Changing a Minibinder on Adenylyl-Sulfate Kinase, Step by Step

Our target is adenylyl-sulfate kinase from Micrococcaceae, an enzyme that moves a phosphate from ATP onto adenylyl sulfate. The chain shown may be one domain of it. The binder is a minibinder of 67 residues. All structures and binding outcomes here are computed, and none has been measured in a laboratory.

Target sequence: MAPDVQSVFLNGTVGSGKTTTGEALHQLLIEDGLSSAMLDLDQLRRVWPAPSTDRFNHELELRNLHAVAGNYREVGVRRFILAGVIERADEVDRYHEALGGGELDVVRLDPLLEIVHTRLRNRHQPDSPELTWHLNRSAELGQILDQAQVDTHVIPLRSETPREVAQVIRTLIGW

Starting binder sequence: MSENLKSAYGITDEEFDKLFEKFLKLYEKKYGPPDDPESREKAYALFQRAFIDGYSDSDSVFFPFDQ

Computed backbone of the complex, before any changes:
Amino acid sequence: MAPDVQSVFLNGTVGSGKTTTGEALHQLLIEDGLSSAMLDLDQLRRVWPAPSTDRFNHELELRNLHAVAGNYREVGVRRFILAGVIERADEVDRYHEALGGGELDVVRLDPLLEIVHTRLRNRHQPDSPELTWHLNRSAELGQILDQAQVDTHVIPLRSETPREVAQVIRTLIGW
Amino acid sequence: MSENLKSAYGITDEEFDKLFEKFLKLYEKKYGPPDDPESREKAYALFQRAFIDGYSDSDSVFFPFDQ
């Protein structure tokens, strides 16, 4: 019998720092000599065009995750760090199944909206339709995630570094 | 009862079209109305990228206008 995998899903929207936090957490596990992988789920769906039956490649993402996680388990990976978004409780089970079972913690990174807006202004041209869209949308997305109640843990963020946040996550999930 | 269950990527066509109309008002304010088919496709592509980017930390947004 092989040991079960343990996974953490870093849940959050643009500006939450989930990718940089996930990289920092992976680095902590590497320093501890723990077999692990970090996956930015956006990279598993970045295909154009998307089919009409899977407008944003979500089903493709799940199929790719299943295949990639299987290959990683075969080479001995037992800890997975995922950066993505879960807005619905029924999606948690789908990710759990794609990972091959084991334990799955969903950890929400919840920065102050002011921090999110500062990061958005640094990413986009001033006065662009994209920036205005993101500034308006970010509060709405935060409320959607709050209402979804899918997170095992919620980490409010202010000025913590990615490594500091990763240490909190490691302690919360017992890694 | 039909199920307006929302997810980042499970949005209905009707909900997505309503969001596009909101984005289009922002687009028109900056660039003018996209009256021809090429301009309209560019506006739509820009919206699709903006919509997806709201769920990503990466600077991976691709703008079709640069091609």

Let us look first at how the starting design sits. Binder helix 1 offers a row of largely greasy side chains. Phe16 meets target Arg55 and Phe56, Leu19 meets target Trp133, and Phe23 and Leu26 reach target Pro129 and Trp133. Asp13, on the same helix, forms a salt bridge with target Arg55. From helix 2, Phe47 and Ala50 touch Trp133, while Phe51 and Ile52 touch Phe56. At the end of that helix Tyr55 hydrogen-bonds to target Glu87, and in the loop beyond, the side chain of Asp57 hydrogen-bonds to the backbone of target residues 15 to 19. Each step below changes the baseline, meaning the best design so far, and a change is kept only if the prediction improves.

In step 1, with aspartate 13 to asparagine and phenylalanine 23 to leucine, the binder appears to bind the target much less tightly, by prediction. The baseline stays as it was. Asp13 had its salt bridge with target Arg55, and Phe23 lay against target Pro129 and Trp133. The variant's pose is too uncertain to read new contacts from. Asparagine carries no charge to pair with arginine, and leucine has no aromatic ring, so either loss may contribute.

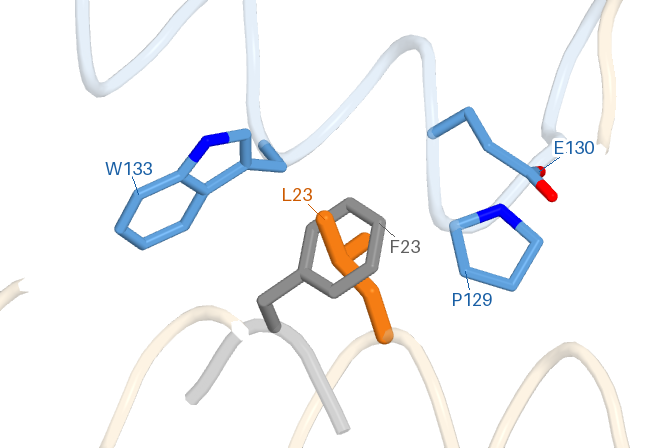
Phenylalanine 23 to leucine, with the old side chain in gray, the new one in orange and target residues Pro129, Glu130 and Trp133 in blue. Dashes in these pictures mark polar contacts in a single prediction; the discussion ignores those that don't recur across predictions.

Step 2 takes serine 7 to glutamine and phenylalanine 23 to histidine, and binding is predicted to suffer badly. Neither change is kept. Ser7, in the loop before helix 1, was only near target Arg88, whereas Phe23 had its contacts with Pro129 and Trp133. The new side chains cannot be placed reliably. Histidine is aromatic but more polar than phenylalanine, which may suit this greasy patch poorly; the longer glutamine could also be at fault.

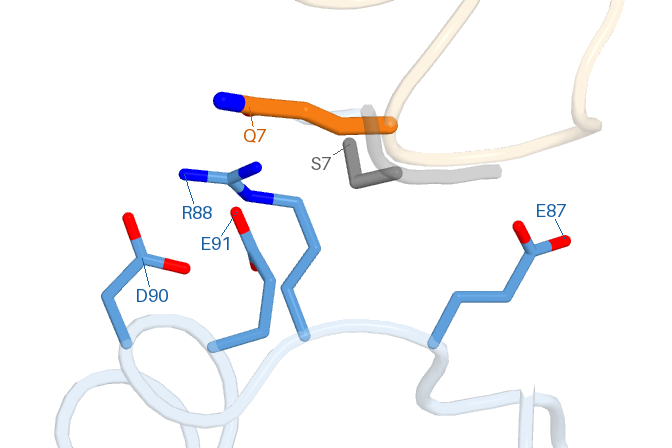
Serine 7 to glutamine, near target residues Glu87, Arg88, Asp90 and Glu91.

The outcome of step 3, lysine 22 to glutamine with phenylalanine 23 to glutamine, is a complex predicted to be strongly destabilized. We return to the same baseline. Lys22 made little contact with target Trp133, so the clearer loss is at Phe23, which touched Pro129 and Trp133. No dependable pose shows what replaces it. A polar glutamine is probably a poor stand-in for an aromatic ring here, though the pair was tested together.

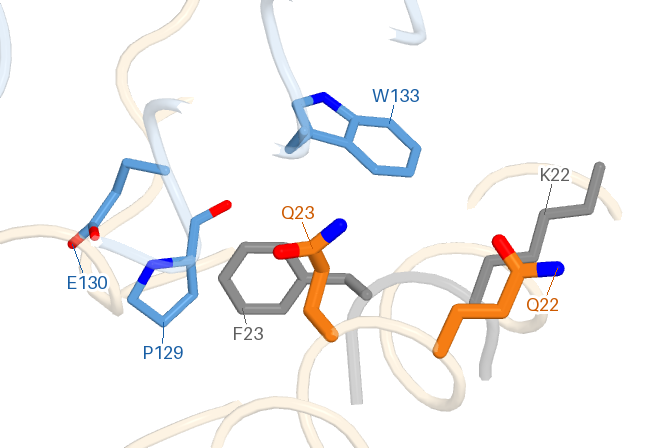
Lysine 22 to glutamine and phenylalanine 23 to glutamine, laid onto the earlier design's pose, with target residues Pro129, Glu130 and Trp133.

If we introduce tyrosine 31 to phenylalanine and phenylalanine 51 to tyrosine in step 4, what we should see, according to the model, is much looser binding. The baseline does not move. Tyr31, on helix 1, touched target Pro129; Phe51, on helix 2, touched target Phe56. One change removes a hydroxyl and the other adds one, but both keep the ring. The old contacts do not explain so large a drop, and the new ones cannot be trusted.

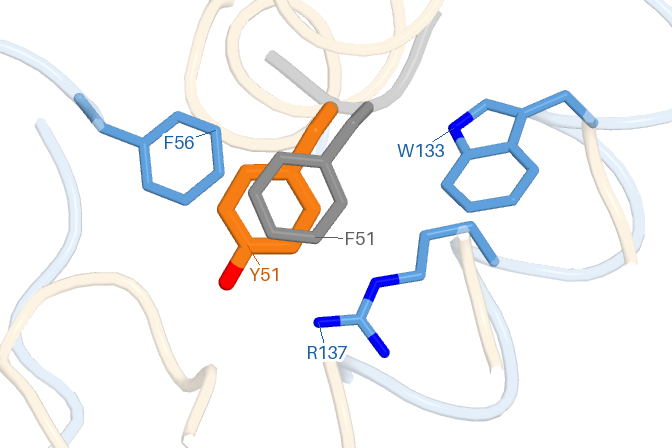
Phenylalanine 51 to tyrosine, with target residues Phe56, Trp133 and Arg137.

Under leucine 26 to serine and leucine 46 to isoleucine, the changes of step 5, the interface is expected to become weaker. Both are dropped. This time the pose is readable. Ser26 still touches target Pro129 and Thr132 but loses Trp133, while Ile46 keeps the contact with target Glu130 that Leu46 had. Ser7 gains a backbone hydrogen bond to Arg88 and Asp59 a contact with Arg123, evidently without making up the difference. The small, polar serine likely gives Trp133 too little greasy surface.

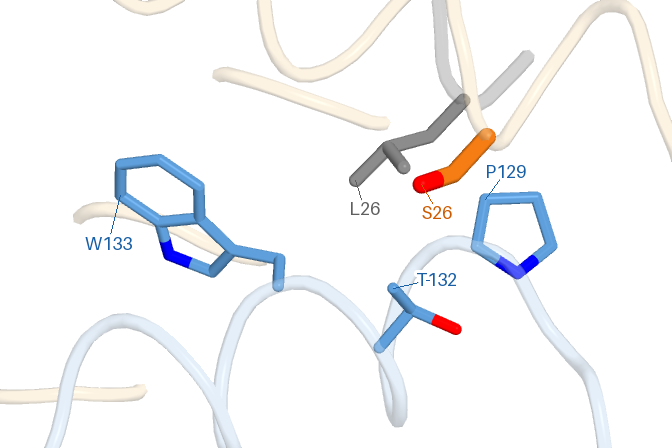
Leucine 26 to serine, with target residues Pro129, Thr132 and Trp133.

Grafting tyrosine 9 to tryptophan and lysine 30 to histidine onto the baseline, in step 6, is predicted to loosen its grip on the target. The baseline is retained. Tyr9, in the loop before helix 1, sat against target Arg45 and Phe56, and Lys30 against Pro129. The modelled position of the variant is unclear. Tryptophan is bulkier than tyrosine and may not fit the same space, but histidine 30 came along too, so the blame cannot be divided.

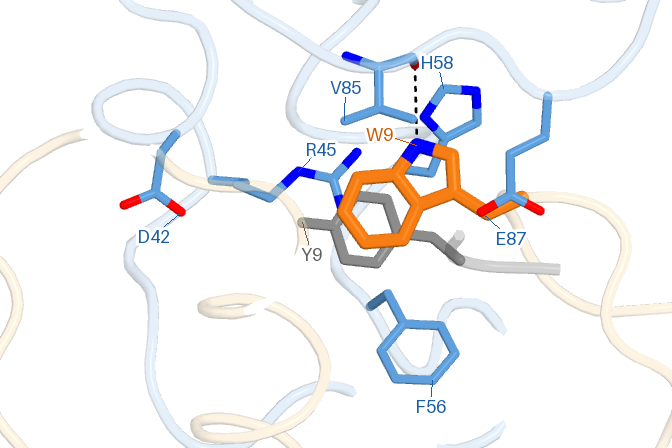
Tyrosine 9 to tryptophan, with target residues Asp42, Arg45, Phe56, His58, Val85 and Glu87.

In step 7, with alanine 8 to tyrosine and leucine 26 to glutamate, the binder appears, in the model, to bind the target much less tightly. We discard both. Ala8 was a small loop residue near target Val85 and Glu87; Leu26 was in contact with Pro129, Thr132 and Trp133. Where the new side chains go is not resolved. A charged glutamate probably fits poorly among those greasy neighbors, and the large tyrosine may add crowding of its own.

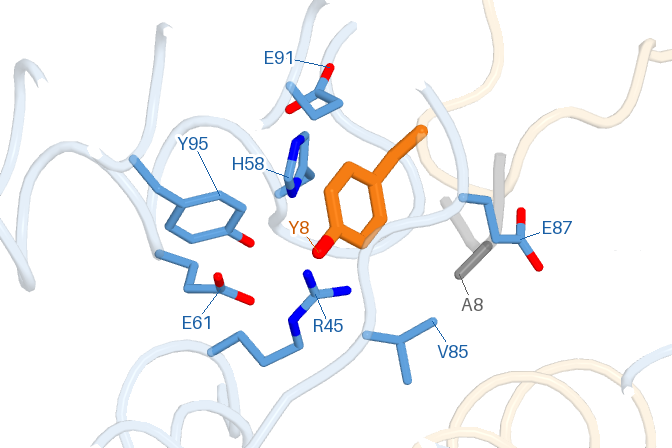
Alanine 8 to tyrosine, laid onto the earlier design's pose, with target residues Arg45, His58, Glu61, Val85, Glu87, Glu91 and Tyr95.

Step 8 pairs tyrosine 9 to tryptophan with phenylalanine 51 to glutamine, and binding is again predicted to suffer. The baseline remains. Both original side chains touched target Phe56, Tyr9 from the loop and Phe51 from helix 2, and Tyr9 also met Arg45. The prediction gives no reliable view of what follows. Extra bulk at position 9 is one possible cause and the loss of an aromatic ring at position 51 another; this pair cannot tell them apart.

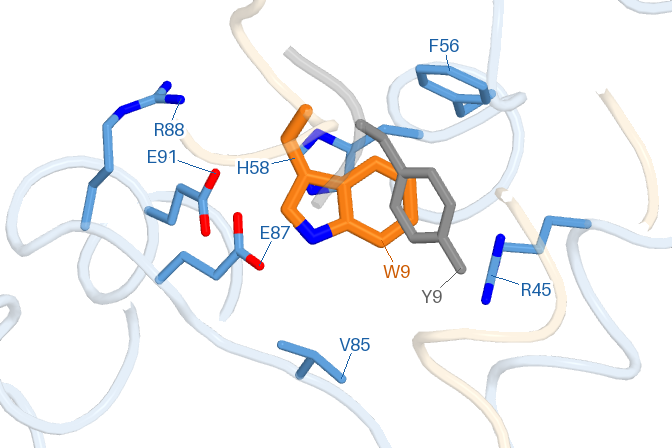
Tyrosine 9 to tryptophan, with target residues Arg45, Phe56, His58, Val85, Glu87, Arg88 and Glu91.

The outcome of step 9, tyrosine 27 to phenylalanine with phenylalanine 51 to tyrosine, is a complex predicted to be destabilized. Neither is carried forward. Tyr27 on helix 1 was merely close to target Pro129, while Phe51 rested on Phe56. As in step 4, a hydroxyl goes from one ring and appears on another. With no trustworthy new pose, the contacts leave the result unexplained.

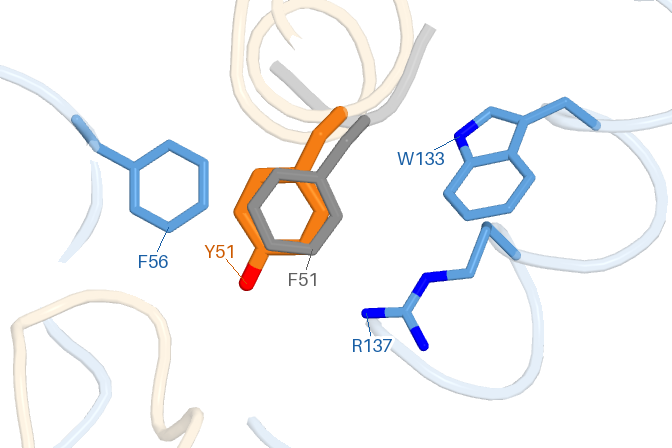
Phenylalanine 51 to tyrosine, with target residues Phe56, Trp133 and Arg137.

If we introduce leucine 19 to phenylalanine and phenylalanine 23 to proline in step 10, what we should see is much looser binding, as the model has it. The baseline stands. Leu19 touched target Trp133, and Phe23 touched both Trp133 and Pro129. The variant's placement is again doubtful. Proline disrupts helices, and position 23 is within helix 1, so the helix itself may suffer along with the lost aromatic contact.

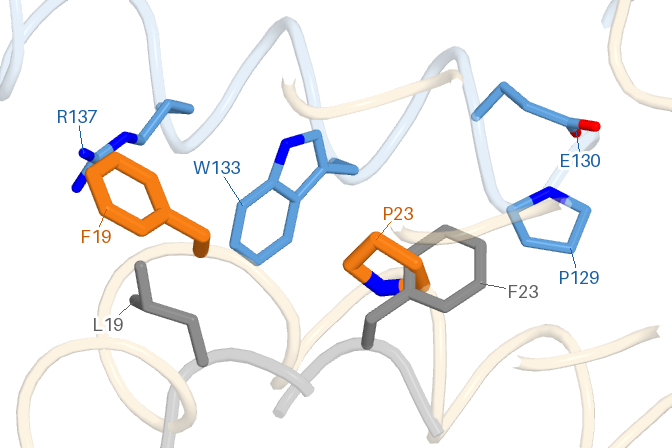
Leucine 19 to phenylalanine and phenylalanine 23 to proline, laid onto the earlier design's pose, with target residues Pro129, Glu130, Trp133 and Arg137.

Under aspartate 53 to glutamate and glycine 54 to aspartate, the changes of step 11, the interface is predicted to become stronger. Both now join the baseline. Glu53 stays near target Val14, His124 and His134, much as Asp53 did. Gly54 had only a backbone hydrogen bond with Val14; Asp54 keeps it and adds hydrogen bonds to Trp133 and His134, contact with Leu141 and a salt bridge with Arg137. Elsewhere, Lys22 gains a salt bridge with Glu140 and Tyr44 a hydrogen bond to Arg55, while Asp57 loses one to the backbone of Thr19. A negative charge facing Arg137 plausibly helps, though the two changes share the credit.

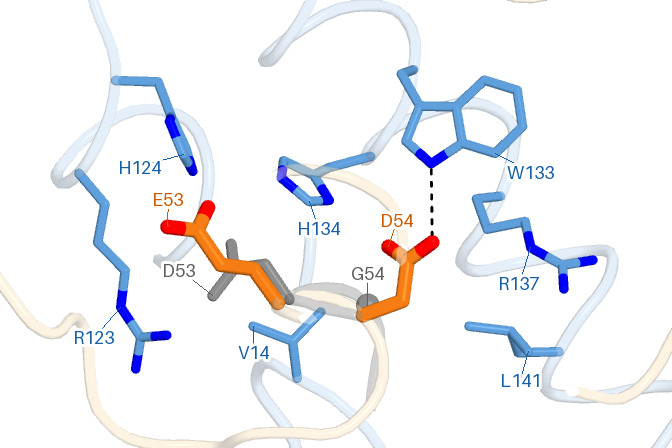
Aspartate 53 to glutamate and glycine 54 to aspartate, with target residues Val14, Arg123, His124, Trp133, His134, Arg137 and Leu141.

Grafting leucine 5 to lysine and aspartate 54 to threonine onto this new baseline, in step 12, is expected to loosen its grip on the target. Asp54 and Leu5 stay. Leu5 had been near target Ile144; Lys5 lies near Thr53 instead. Thr54 keeps the backbone bond with Val14 and touches Thr13 and Leu141, but loses the salt bridge with Arg137 and the hydrogen bonds to Trp133 and His134. Glu53 gains a hydrogen bond to His124, while Tyr44 loses its bond to Arg55. Uncharged threonine cannot replace aspartate's pairing with arginine, a likely part of the cost.

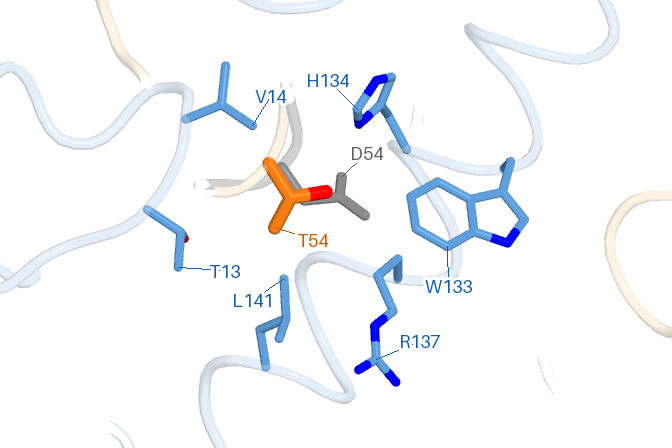
Aspartate 54 to threonine, with target residues Thr13, Val14, Trp133, His134, Arg137 and Leu141.

In step 13, with phenylalanine 23 to leucine and serine 56 to glycine, the binder appears to bind the target much less tightly, again by prediction. The baseline is unaltered. Phe23 was on Pro129 and Trp133, and Ser56, just past helix 2, hydrogen-bonded to target Asp42. The new pose is not dependable. Glycine has no side chain to offer Asp42, and leucine lacks the aromatic ring, so both losses are candidates.

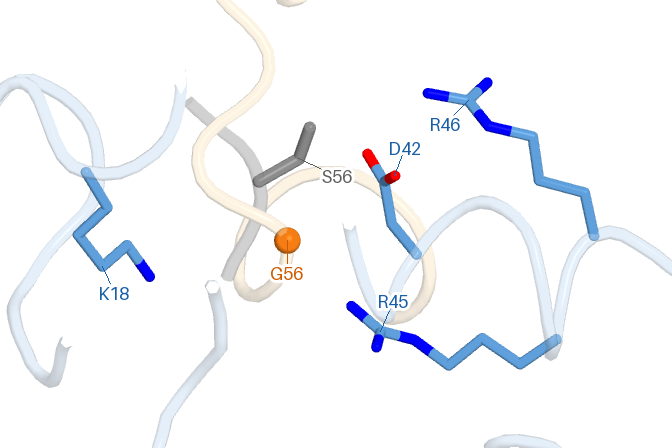
Serine 56 to glycine, with target residues Lys18, Asp42, Arg45 and Arg46.

Step 14 makes a single change, serine 7 to glycine, and binding is predicted to improve. Gly7 enters the baseline. Ser7 had touched target Glu87; Gly7 is only near Glu87, Arg137 and Ile144. Its neighborhood rearranges: Tyr9 gains a backbone hydrogen bond to Glu87 but leaves Phe56, and Phe51 now reaches Trp133. Asp54 loses its salt bridge with Arg137, and Tyr55 a hydrogen bond to the same residue. Glycine is small and flexible, which may let the loop settle better against the target.

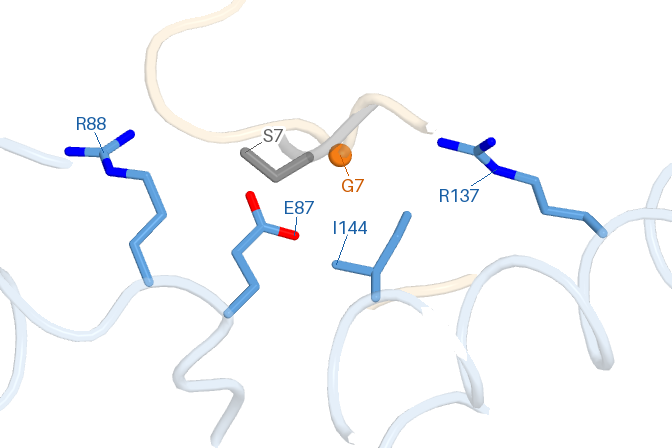
Serine 7 to glycine, with target residues Glu87, Arg88, Arg137 and Ile144.

The outcome of step 15, tyrosine 31 to arginine with phenylalanine 47 to serine, is a complex predicted to be strongly destabilized. Tyr31 and Phe47 are kept. Arg31 still touches Pro129 and even adds a salt bridge with target Glu130. Ser47, however, has no steady contact, where Phe47 had met Trp133, and Phe51 loses Trp133 as well. Small, polar serine is the likelier culprit, but it was not tested alone.

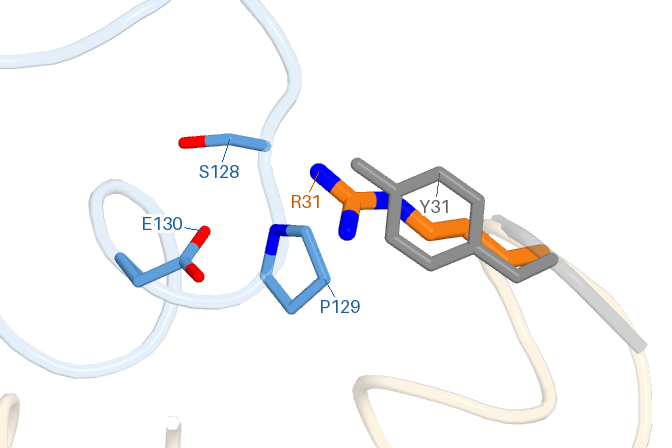
Tyrosine 31 to arginine, with target residues Ser128, Pro129 and Glu130.

If we introduce tyrosine 55 to methionine and valine 61 to alanine in step 16, what the model leads us to expect is much looser binding. The baseline holds. Tyr55 had hydrogen bonds to Glu87 and, through its backbone, to Lys18, plus contacts with Val85, Glu87 and Leu141. Met55 keeps only Val85. Val61 had been near Asp42 and Arg46, and Ala61 makes no steady contact. Methionine has no hydroxyl to hydrogen-bond with Glu87, which probably matters here.

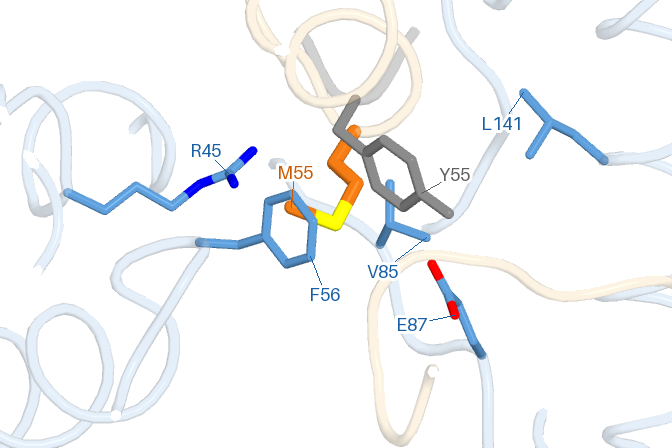
Tyrosine 55 to methionine, with target residues Arg45, Phe56, Val85, Glu87 and Leu141.

Under phenylalanine 51 to glutamate and isoleucine 52 to glutamate, the changes of step 17, the interface is predicted to become stronger. Both are adopted. Phe51 had touched Phe56 and Trp133; Glu51 still touches Phe56, hydrogen-bonds to Trp133 and forms a salt bridge with Arg137. Ile52 had touched Arg45 and Phe56; Glu52 keeps Phe56 and has a backbone hydrogen bond to Arg45. Gln48 also gains a hydrogen bond to the backbone of Arg55, while Ala50 loses Trp133. Negative charge near the target's arginines is a reasonable explanation, shared between the two changes.

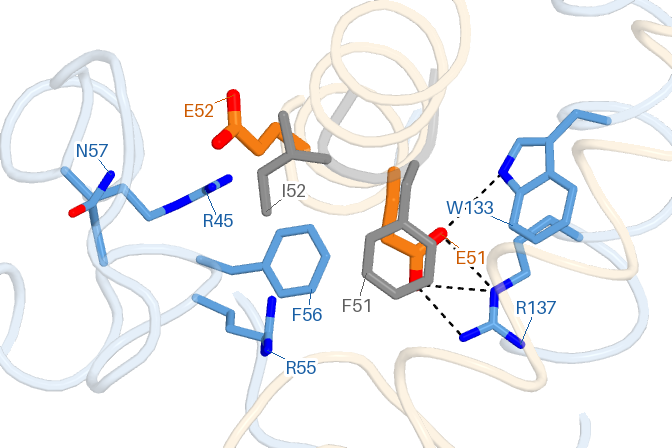
Phenylalanine 51 to glutamate and isoleucine 52 to glutamate, with target residues Arg45, Arg55, Phe56, Asn57, Trp133 and Arg137.

This last baseline is the best design overall, predicted to bind far better than the starting one. It carries Gly7, Glu51, Glu52, Glu53 and Asp54.

Final binder sequence: MSENLKGAYGITDEEFDKLFEKFLKLYEKKYGPPDDPESREKAYALFQRAEEEDYSDSDSVFFPFDQ

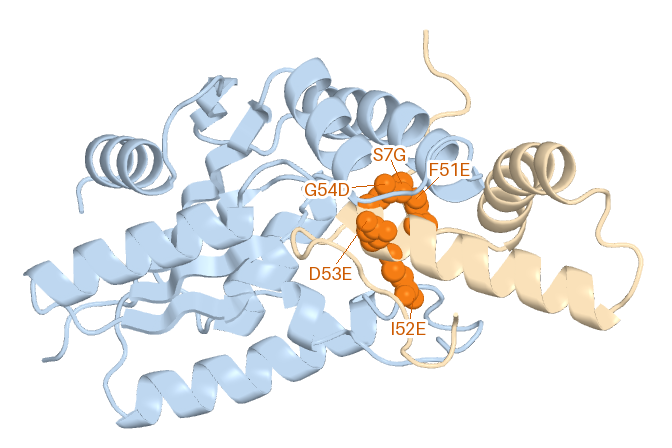
The whole final complex, with the target in pale blue, the binder in pale orange and the side chains that differ from the start as orange spheres.

What, then, does this target want from a binder? The predictions favor a greasy, largely aromatic face on helix 1 against target Pro129 and Trp133. Phe23 is its clearest member: leucine, histidine, glutamine and proline all accompany large predicted losses there, though always beside a second change. Leucine suits position 26 better than serine or glutamate did in their pairs, and Phe47 appears worth keeping for Trp133.

The end of helix 2 calls for something different. Near target Arg45, Arg55 and Arg137, negative side chains are favored, with glutamate at 51 and 52 and aspartate at 54. At position 51, tyrosine and glutamine came with losses while glutamate came with a gain, so charge, rather than polarity alone, seems to be what helps. Tyr55 should stay for Glu87, and Asp57 for the backbone of the loop around Gly15 to Thr19; Asp57 was never varied, so its case rests on contacts alone.

In the loop before helix 1, small is favored at position 7, where glycine was tested by itself, and tyrosine looks safer than tryptophan at position 9. What to avoid, on these predictions, is polar or helix-breaking residues at position 23, charge at position 26, and extra bulk in that first loop. Most of these lessons come from paired changes, so single changes would be the natural way to test them.